Interviewer: The target is the molybdopterin synthase sulfur carrier subunit: MQINVIFFGVLSDVVGKNMLTIQDTDNMTDLKRKLITNYPDLIDYTYRMAVNQQMVEDNHRLFDNDIVAIMPPFAGG

The starting antibody Fv, numbered sequentially along each chain, is: VH: EVQLVQSGAEVKKPGSSVKVSCKASGYDFTKHFMHWVRQAPGQSLEWIGYIVAKNSLTDYNQKFKNRATLTVDNPTNTAYMELSSLRSEDTAFYYCVNNVNYVAYWGQGTLVTVSS VL: DIQLTQSPSTLSASVGDRVTITCRASESIDEYEYTIYTWFQQKPGKAPKLLMYATNYLQSGVPSRFSGSGSGTEFTLTISSLQPDDFATYYCQQISQDGSSFGQGTKVEVK

Modelled complex:
């Protein structure tokens, strides 16, 4: 199972890349754990996560080739 | 309660600069982003950019990148937006805006009038 | 940069009407691989008020007659039964990796 992660705005600078692929994960909780493990500087920022253009909760189920956006909290949301 | 209180209205001549302040309270300023948005009278909203209070990293709308400067003063929980080389089309209400716990909070707006 | 076009620009309606406002990106989607859409309401002399974000996530305190839908480059805001408080100007906003922009607005006015 492959998940595509993209980073918005200054968060791409924090991570050092615009996107990456995460293997073998099927929920947001595990994805967050893998991201923090590999990119610990993310813990210092408030950010939002969306799956396929919709905001999601921590236990949201992920499916193969889902797109997860990691973004700053924008004025609208 | 979250509050954003902006500096007062300004009247400026073309070619000058303006610096609008936004004092924040009621939340952890250093953990959040501050956006700046403007609206010319009777016109749509324009996103200027944002600043990360923790480390002053910025992201700008390309339209403003060469003229806008966003800064923060963390000890005073204050954000600033400076716009240089003012023109008459820069006449607008300027708003600071944040998002705290999924709620958008807007400053009261600062009218900047640029007239020759 | 993504420009957003709202339609209609002005809409005359009566209390009880179903109102639909559309927001569409005007540029090629290939430059913008992933976009989040947000909706605001604004009344004269006031700052905009957030209604919906991330397409269909209704902001706390917003009446359930407001709903959002869409995908890709086209998104809609629907008011199922227009109320007197809903006469206002509505703006869409896009959030992408390249920043953010707003639509030109849709004024909903009494018929």
């Amino acid at each position: 199972m492959q998940i595509n992660v993209i980073f918005f705005g200054v968060l791409s600078d924090v991570v050092g890349k615009n996107m990456l692929t995460i293997q073998d994960t099927d929920n947001m909780t595990d994805l967050k754990r893998k991201l923090i493990t590999n990119y610990p500087d993310l813990i210092d920022y408030t950010y939002r996560m969306a799956v396929n253009q919709q905001m999601v909760e921590d236990n949201h189920r992920l499916f193969d080739n889902d797109i997860v956006a990691i973004m700053p909290p924008f004025a609208g949301g | 309660e979250v509050q954003l209180v902006q500096s007062g209205a300004e009247v400026k001549k073309p070619g000058s600069s303006v610096k609008v302040s936004c004092k924040a309270s009621g939340y952890d300023f250093t953990k959040h982003f501050m956006h700046w948005v403007r609206q010319a009278p009777g016109q749509s909203l324009e996103w200027i950019g944002y600043i990360v209070a923790k480390n002053s990293l910025t992201d700008y709308n390309q339209k403003f990148k060469n003229r806008a400067t966003l800064t923060v003063d963390n000890p005073t929980n204050t954000a600033y937006m400076e716009l240089s080389s003012l023109r008459s089309e820069d006449t607008a209400f300027y708003y600071c805006v944040n998002n705290v716990n999924y709620v958008a909070y807007w400053g009261q707006g600062t009218l900047v009038t640029v007239s020759s | 940069d993504i420009q957003l076009t709202q339609s209609p620009s002005t809409l005359s309606a009566s209390v009880g009407d179903r109102v639909t406002i559309t927001c569409r990106a005007s540029e090629s989607i290939d430059e913008y691989e992933y976009t989040i859409y947000t909706w605001f309401q604004q009344k004269p002399g006031k700052a905009p008020k957030l209604l919906m974000y991330a397409t269909n996530y209704l902001q706390s305190g917003v009446p359930s007659r407001f709903s959002g839908s869409g995908s890709g480059t086209e998104f809609t805001l629907t008011i199922s039964s227009l109320q007197p408080d809903d006469f206002a100007t509505y703006y869409c906003q896009q959030i992408s990796q390249d920043g953010s922009s707003f639509g030109q607005g849709t004024k909903v006015e009494v018929k």

Designer: Every structure and outcome here is computed, and none is measured.

Interviewer: The first round changes light Tyr53 to Arg and light Ile95 to Arg. The tyrosine touches target Met55, Gly76 and Gly77, and the isoleucine target Phe8 and Phe74. Does predicted affinity improve?

Designer: No, it drops, and the starting design remains the incumbent. The variant has no reliable pose, but burying charges against these largely nonpolar surfaces is probably costly.

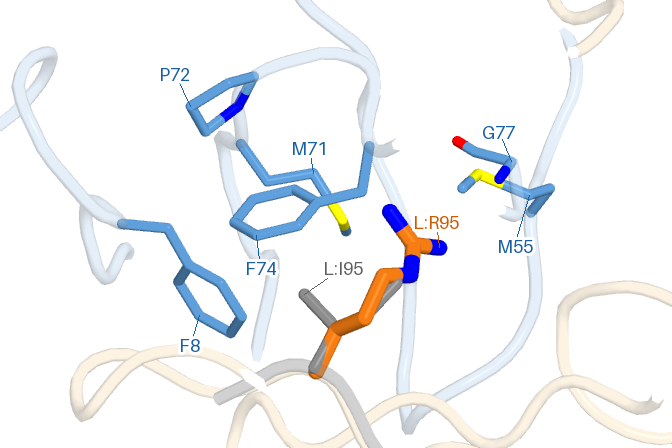
Light Ile95 to Arg, laid onto the earlier pose near target Phe8 and Phe74, with the old side chain gray, the new one orange and target residues blue. In every panel, a dashed line is a polar contact in that particular model; the text counts only contacts that most of the models share.

Interviewer: Next come heavy His35 to Phe and light Thr35 to His. The histidine hydrogen-bonds to target Pro73's backbone and touches Phe74 and Ala75; the threonine's backbone bonds to target Gln53. Is the pair expected to enhance or reduce affinity?

Designer: It is expected to do neither, so the incumbent stays. Heavy Phe35 trades the hydrogen bond for contact along target Pro72 to Ala75, perhaps an even exchange. Light His35 keeps its bond, which needs only the backbone.

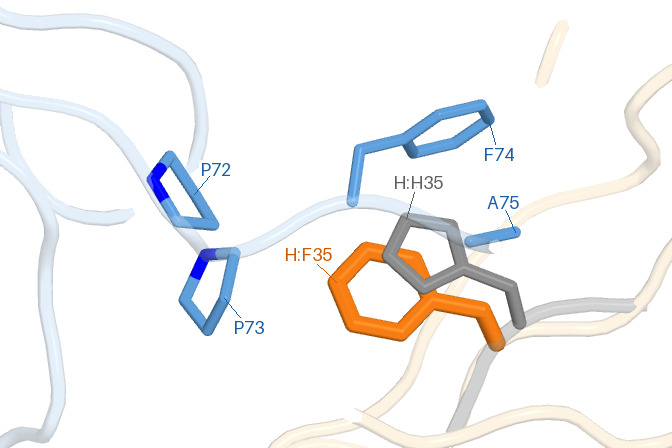
Heavy His35 to Phe beside target Pro72, Pro73, Phe74 and Ala75.

Interviewer: Take heavy Asn55 to Asp, heavy Asn99 to Asp and light Ser96 to Thr. The asparagines hydrogen-bond to target Tyr45 and Arg48 respectively, and the serine grazes target Phe8. Is this a stronger predicted binder?

Designer: Yes, stronger, and it becomes the incumbent. Heavy Asp99, in CDR-H3, forms a salt bridge with target Arg48, heavy Asp55 keeps its bond and rests against target Tyr45, and light Thr96 still only grazes. Charge pairing is a plausible cause, though no replacement is isolated.

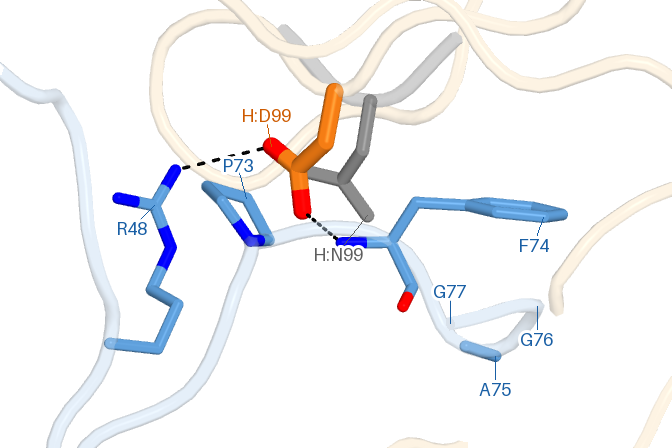
Heavy Asn99 to Asp near target Arg48 and Pro73.

Interviewer: What about heavy Leu57 to Arg with light Tyr34 to Val? The leucine touches target Val10, and the tyrosine target Ile6 and Ile67. Does the model show a gain of binding?

Designer: No, predicted binding is neutral, and neither is kept. Heavy Arg57 retains target Val10 and hydrogen-bonds to Tyr45, while light Val34 meets target Ile6 and Phe8. Both patches stay covered, which may explain the tie.

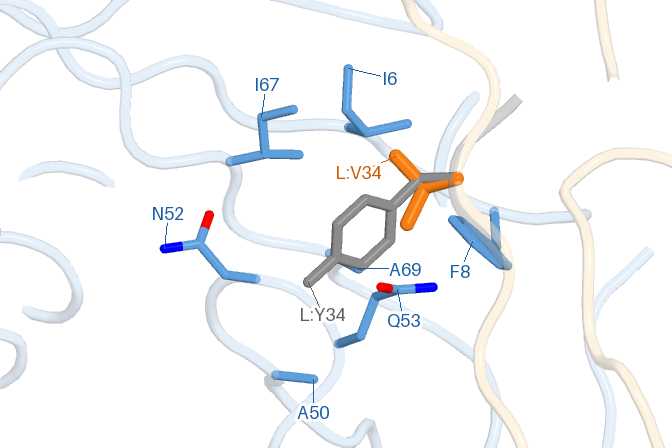
Light Tyr34 to Val near target Ile6, Phe8 and Ile67.

Interviewer: Now heavy Tyr50 to Phe, light Thr55 to Asn and light Ile95 to Gln. The first two hydrogen-bond to the backbones of target Val10 and Gln53 respectively, and the isoleucine touches target Phe8 and Ala75. Does predicted binding stay intact?

Designer: No, it is severely impaired, and the incumbent stands. No dependable pose emerges. Phenylalanine lacks the bonding hydroxyl and glutamine makes a greasy contact polar, so either could contribute.

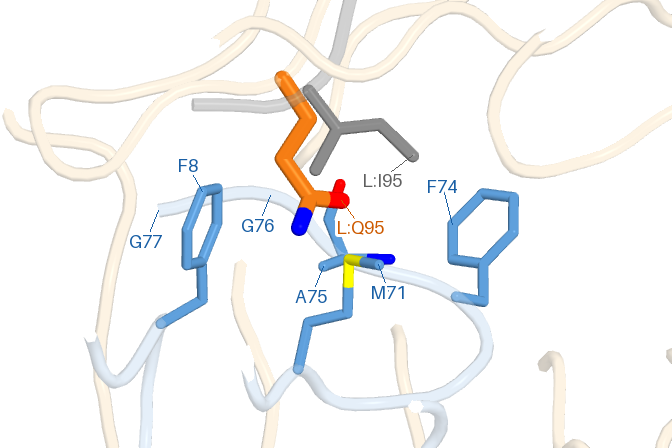
Light Ile95 to Gln near target Phe8 and Ala75.

Interviewer: This round has heavy Val97 to Asn, light Ile36 to Leu and light Asn56 to Ser. The valine touches target Phe74, the isoleucine target Gln53 and Met71, and the asparagine brushes target Gln54. Does modelled affinity improve?

Designer: No, it drops, and all are discarded. Heavy Asn97 bonds to target Gly76's backbone, light Leu36 adds target Ala50 and Phe74, and light Ser56 has no steady partner. Heavy Val37 and Asn97 no longer touch target Phe74, so disturbed packing around that ring may outweigh the additions.

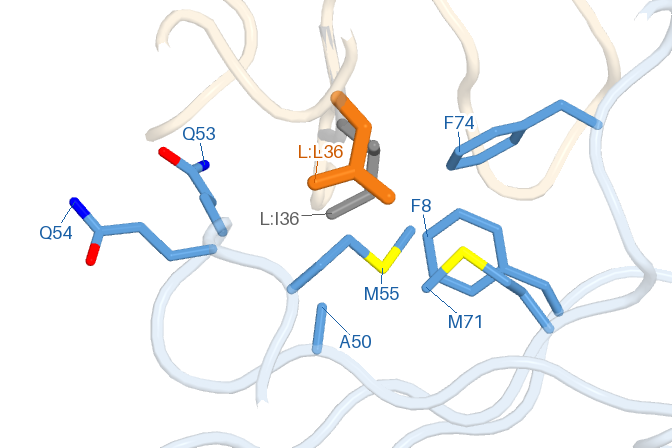
Light Ile36 to Leu among target Ala50, Gln53, Met71 and Phe74.

Interviewer: Consider heavy Ala104 to Ile with light Thr55 to Asn. The alanine scarcely reaches target Phe74, and the threonine bonds to target Gln53's backbone. Do you expect enhancement or reduction?

Designer: The prediction is enhancement, making this the incumbent. Heavy Ile104 lies against target Phe74, which light Ile95 and Gln93 also engage. Light Asn55 has no lasting contact, so a better enclosed ring is the likelier explanation, though both change together.

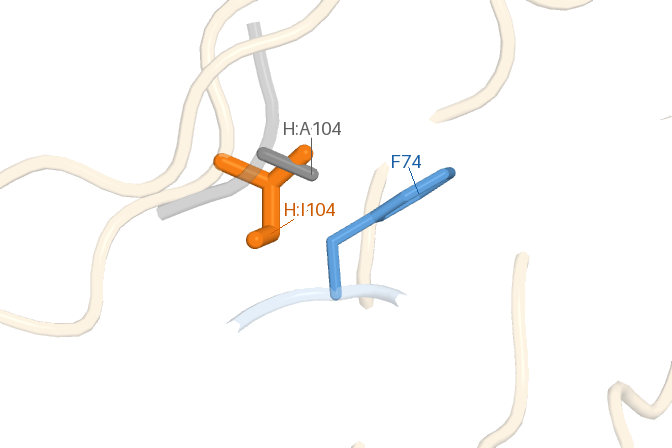
Heavy Ala104 to Ile beside target Phe74.

Interviewer: Then heavy Asp99 to Asn and heavy Tyr102 to Ile. The aspartate pairs with target Arg48, and the tyrosine lies against it. Is the variant predicted to be stronger than the incumbent?

Designer: No, far weaker, so both are dropped. Heavy Asn99 keeps target Pro73 but loses the salt bridge, and heavy Ile102 hardly reaches the arginine. Removing its charge partner and aromatic cover together probably explains the size of the loss.

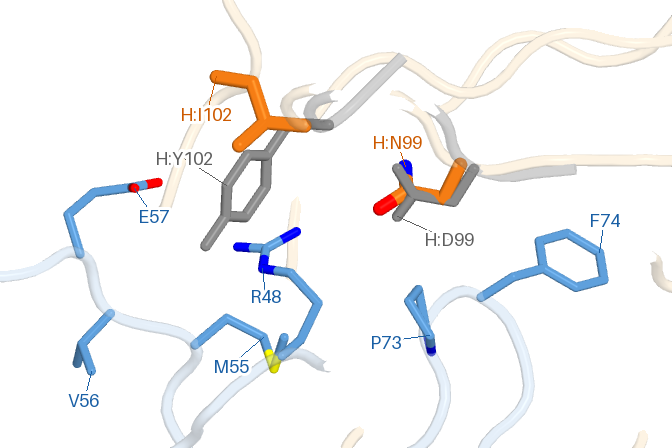
Heavy Asp99 to Asn and heavy Tyr102 to Ile around target Arg48 and Pro73.

Interviewer: Heavy Leu57 to Arg and light Tyr34 to Val return, with light Asn55 to Thr. The leucine touches target Val10, the tyrosine target Ile6, Phe8 and Ile67, and the asparagine nothing steadily. Is this a predicted gain?

Designer: No, it loses modelled binding, and the incumbent holds. Light Thr55 regains target Gln53's backbone, but light Val34 misses target Ile67, and heavy Arg57 keeps Val10 without its earlier bond to target Tyr45. That may be why a previously neutral pair fares worse here.

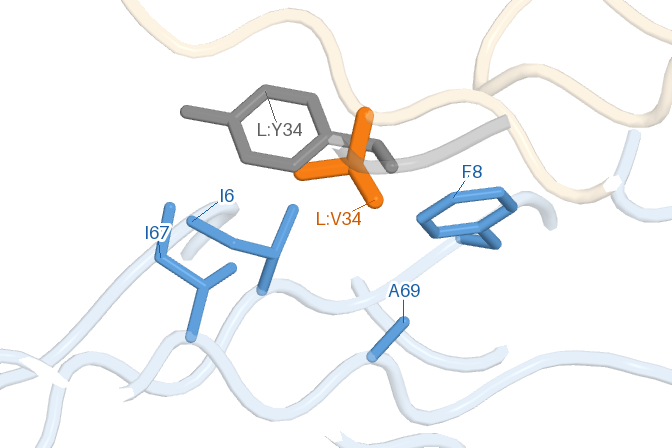
Light Tyr34 to Val beside target Ile6, Phe8 and Ile67.

Interviewer: Next are heavy Thr58 to Asn, heavy Tyr102 to Ser and light Ile36 to Asp. The threonine skims target Val10, the tyrosine covers target Arg48, and the isoleucine meets target Ala50, Gln53 and Met71. Is binding preserved in the model?

Designer: No, predicted binding is impaired, and none is kept. Heavy Asn58 changes little, heavy Ser102 leaves target Arg48, and light Asp36 exchanges its partners for target Met55. Small polar groups seem poor substitutes at those last two positions.

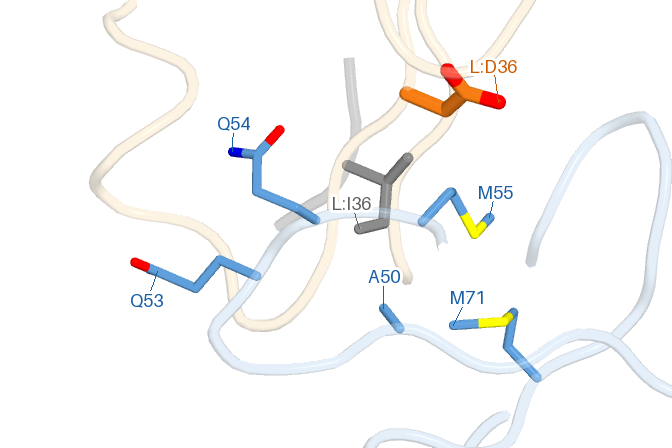
Light Ile36 to Asp near target Ala50, Gln53, Met55 and Met71.

Interviewer: Heavy His32 touches target Thr46, and heavy Ile104 target Phe74. Does heavy His32 to Asp with heavy Ile104 to Glu improve predicted affinity?

Designer: No, it is steady, and the incumbent remains. Heavy Asp32 loses its contact and heavy Glu104 only brushes the ring. A new bond from heavy Asp99 to target Phe74's backbone may compensate, but the tie cautions against calling the isoleucine essential.

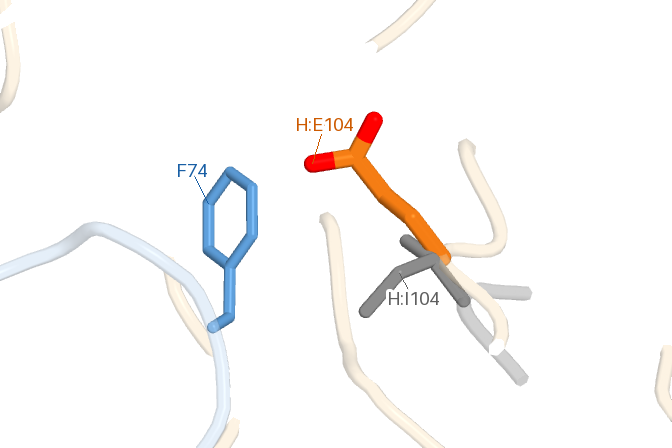
Heavy Ile104 to Glu beside target Phe74.

Interviewer: Now heavy Lys54 to Arg and light Ala54 to Trp, where the old residues touch target Asp44 and Gln54 respectively. Should that be expected to enhance or reduce affinity?

Designer: It is expected to reduce it greatly, so neither is retained. Heavy Arg54 bridges to target Asp41 and Asp44, and light Trp54 reaches target Arg48, Met55, Met71 and their neighbors. However, the pose shifts and heavy-chain bonds to target Thr46 vanish. The bulky tryptophan probably cannot fit the original arrangement.

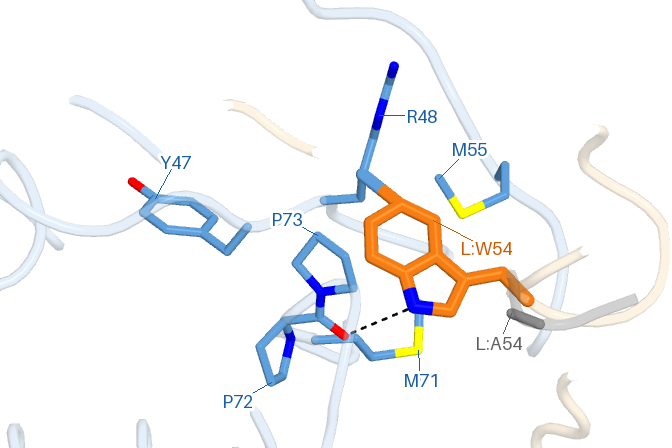
Light Ala54 to Trp near target Arg48, Met55 and Met71, with the old binder laid onto the new pose.

Interviewer: Take heavy Tyr50 to Leu and heavy Asp99 to Glu. The tyrosine touches target Val10 and Pro72 and bonds to Val10's backbone; the aspartate pairs with target Arg48. Is the modelled binding stronger?

Designer: No, weaker, and the incumbent continues. Heavy Glu99 preserves the salt bridge and adds a bond to target Phe74's backbone. Heavy Leu50 keeps the nonpolar contacts but cannot make the hydrogen bond, so it is the likelier cause.

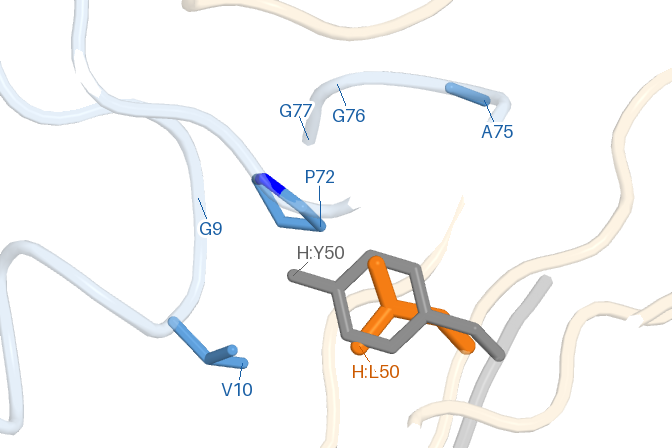
Heavy Tyr50 to Leu beside target Val10 and Pro72.

Interviewer: What of heavy Tyr50 to Trp, at that same site, with light Asn56 to Thr? The asparagine touches target Gln54 and bonds to Met55's backbone. Is a gain predicted?

Designer: No, a large loss is, and both are set aside. Without a trustworthy pose, contacts cannot explain it. Still, phenylalanine, leucine and tryptophan at heavy position 50 all lack the hydroxyl and all appear in losing variants.

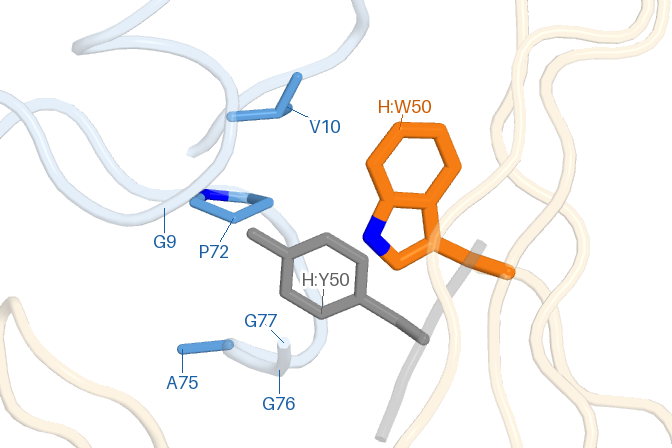
Heavy Tyr50 to Trp near target Val10 and Pro72.

Interviewer: This round brings heavy Asp55 to Ser, light Asn56 to Asp and light Thr96 to Ser. The old residues hydrogen-bond to target Tyr45, Met55's backbone and Gly77's backbone respectively. Does predicted binding survive intact?

Designer: No, it is badly impaired, leaving the incumbent in place. All these bonds disappear, and the replacements make only glancing contact. The losses probably add up. Light position 96 bonds through its backbone, so threonine may help by shaping CDR-L3.

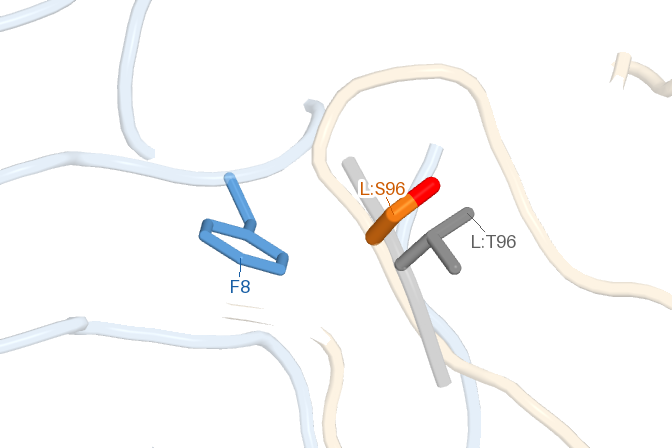
Light Thr96 to Ser near target Phe8.

Interviewer: Consider heavy His32 to Glu with light Asn55 to Thr. The histidine rests on target Thr46, and the asparagine has no steady partner. Does computed affinity improve?

Designer: Yes, it improves, and this becomes the incumbent. Heavy Glu32 hydrogen-bonds to target Thr46, and light Thr55 to target Gln54. Glutamate may span a gap that the shorter aspartate cannot. The threonine also appears in a losing round, so the credit remains uncertain.

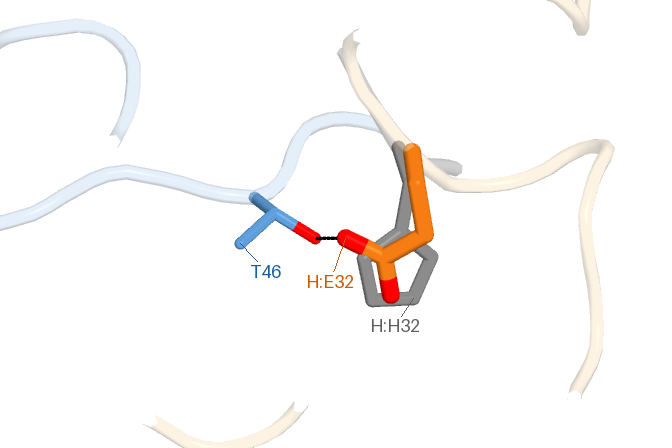
Heavy His32 to Glu beside target Thr46.

Interviewer: Next come heavy Leu57 to Arg, light Thr96 to Ser and light Ser100 to Leu. The leucine touches target Val10 and Tyr45, the threonine bonds to target Gly77, and the serine to target Ala75. Is the expected effect enhancing or reducing?

Designer: Reducing, in the prediction, so none is carried forward. Heavy Arg57 swaps target Tyr45 for Val14. Light Leu100 touches target Phe74, but it and light Ser96 lose the bonds to the target's tail, probably loosening that flexible segment.

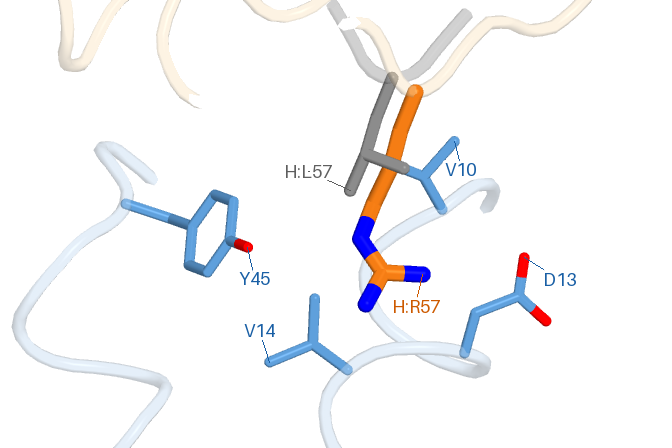
Heavy Leu57 to Arg near target Val10, Val14 and Tyr45.

Interviewer: Heavy Tyr102 covers target Arg48, and light Thr55 bonds to target Gln54. Does heavy Tyr102 to Gly with light Thr55 to Ala give a stronger predicted binder?

Designer: No, a weaker one, and the incumbent stays. Heavy Gly102 scarcely meets the arginine, light Ala55 has no stable contact, and CDR-L1 loses backbone bonds to target Gln53. Trimming both side chains probably removes useful support.

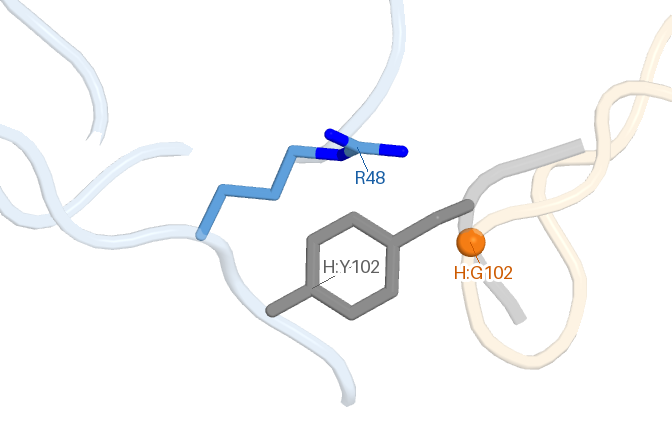
Heavy Tyr102 to Gly near target Arg48.

Interviewer: Which design is best overall?

Designer: The incumbent, which carries heavy His32 to Glu, Asn55 to Asp, Asn99 to Asp and Ala104 to Ile, plus light Ser96 to Thr. Its predicted binding is far better than the start's, with moderate confidence in the interface. Its sequence is: VH: EVQLVQSGAEVKKPGSSVKVSCKASGYDFTKEFMHWVRQAPGQSLEWIGYIVAKDSLTDYNQKFKNRATLTVDNPTNTAYMELSSLRSEDTAFYYCVNDVNYVIYWGQGTLVTVSS VL: DIQLTQSPSTLSASVGDRVTITCRASESIDEYEYTIYTWFQQKPGKAPKLLMYATNYLQSGVPSRFSGSGSGTEFTLTISSLQPDDFATYYCQQITQDGSSFGQGTKVEVK

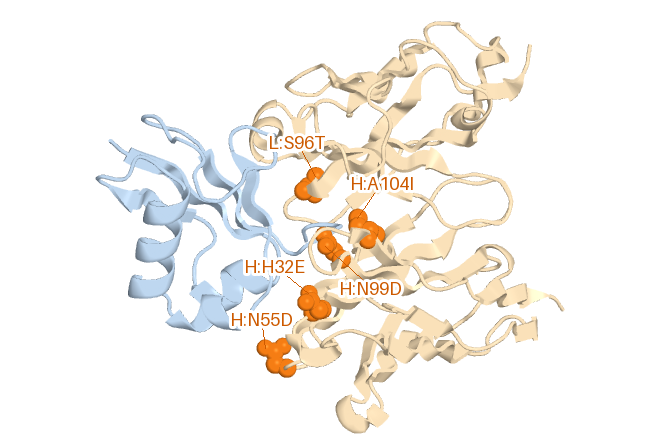
The final complex, with the target pale blue, the binder pale orange and side chains that differ from the start as orange spheres.

Interviewer: What does this target want from a binder?

Designer: The predictions favor an acid at heavy 99 and tyrosine at heavy 102 around target Arg48, and tyrosine at heavy 50 for target Val10's backbone. They favor hydrogen-bonding partners for target Tyr45, Thr46 and Gln54, here heavy Asp55, heavy Glu32 and light Thr55. Target Phe74 sits among nonpolar residues, including heavy Val97 and the less essential Ile104, while light Thr96 and Ser100 hold the tail's backbone and light Ile36 covers target Met71.

They disfavor polar or charged replacements at light 36 and 95, bulk at light 54, and trading established hydrogen bonds for more contact elsewhere. Because the replacements come in groups, each of these preferences remains an inference.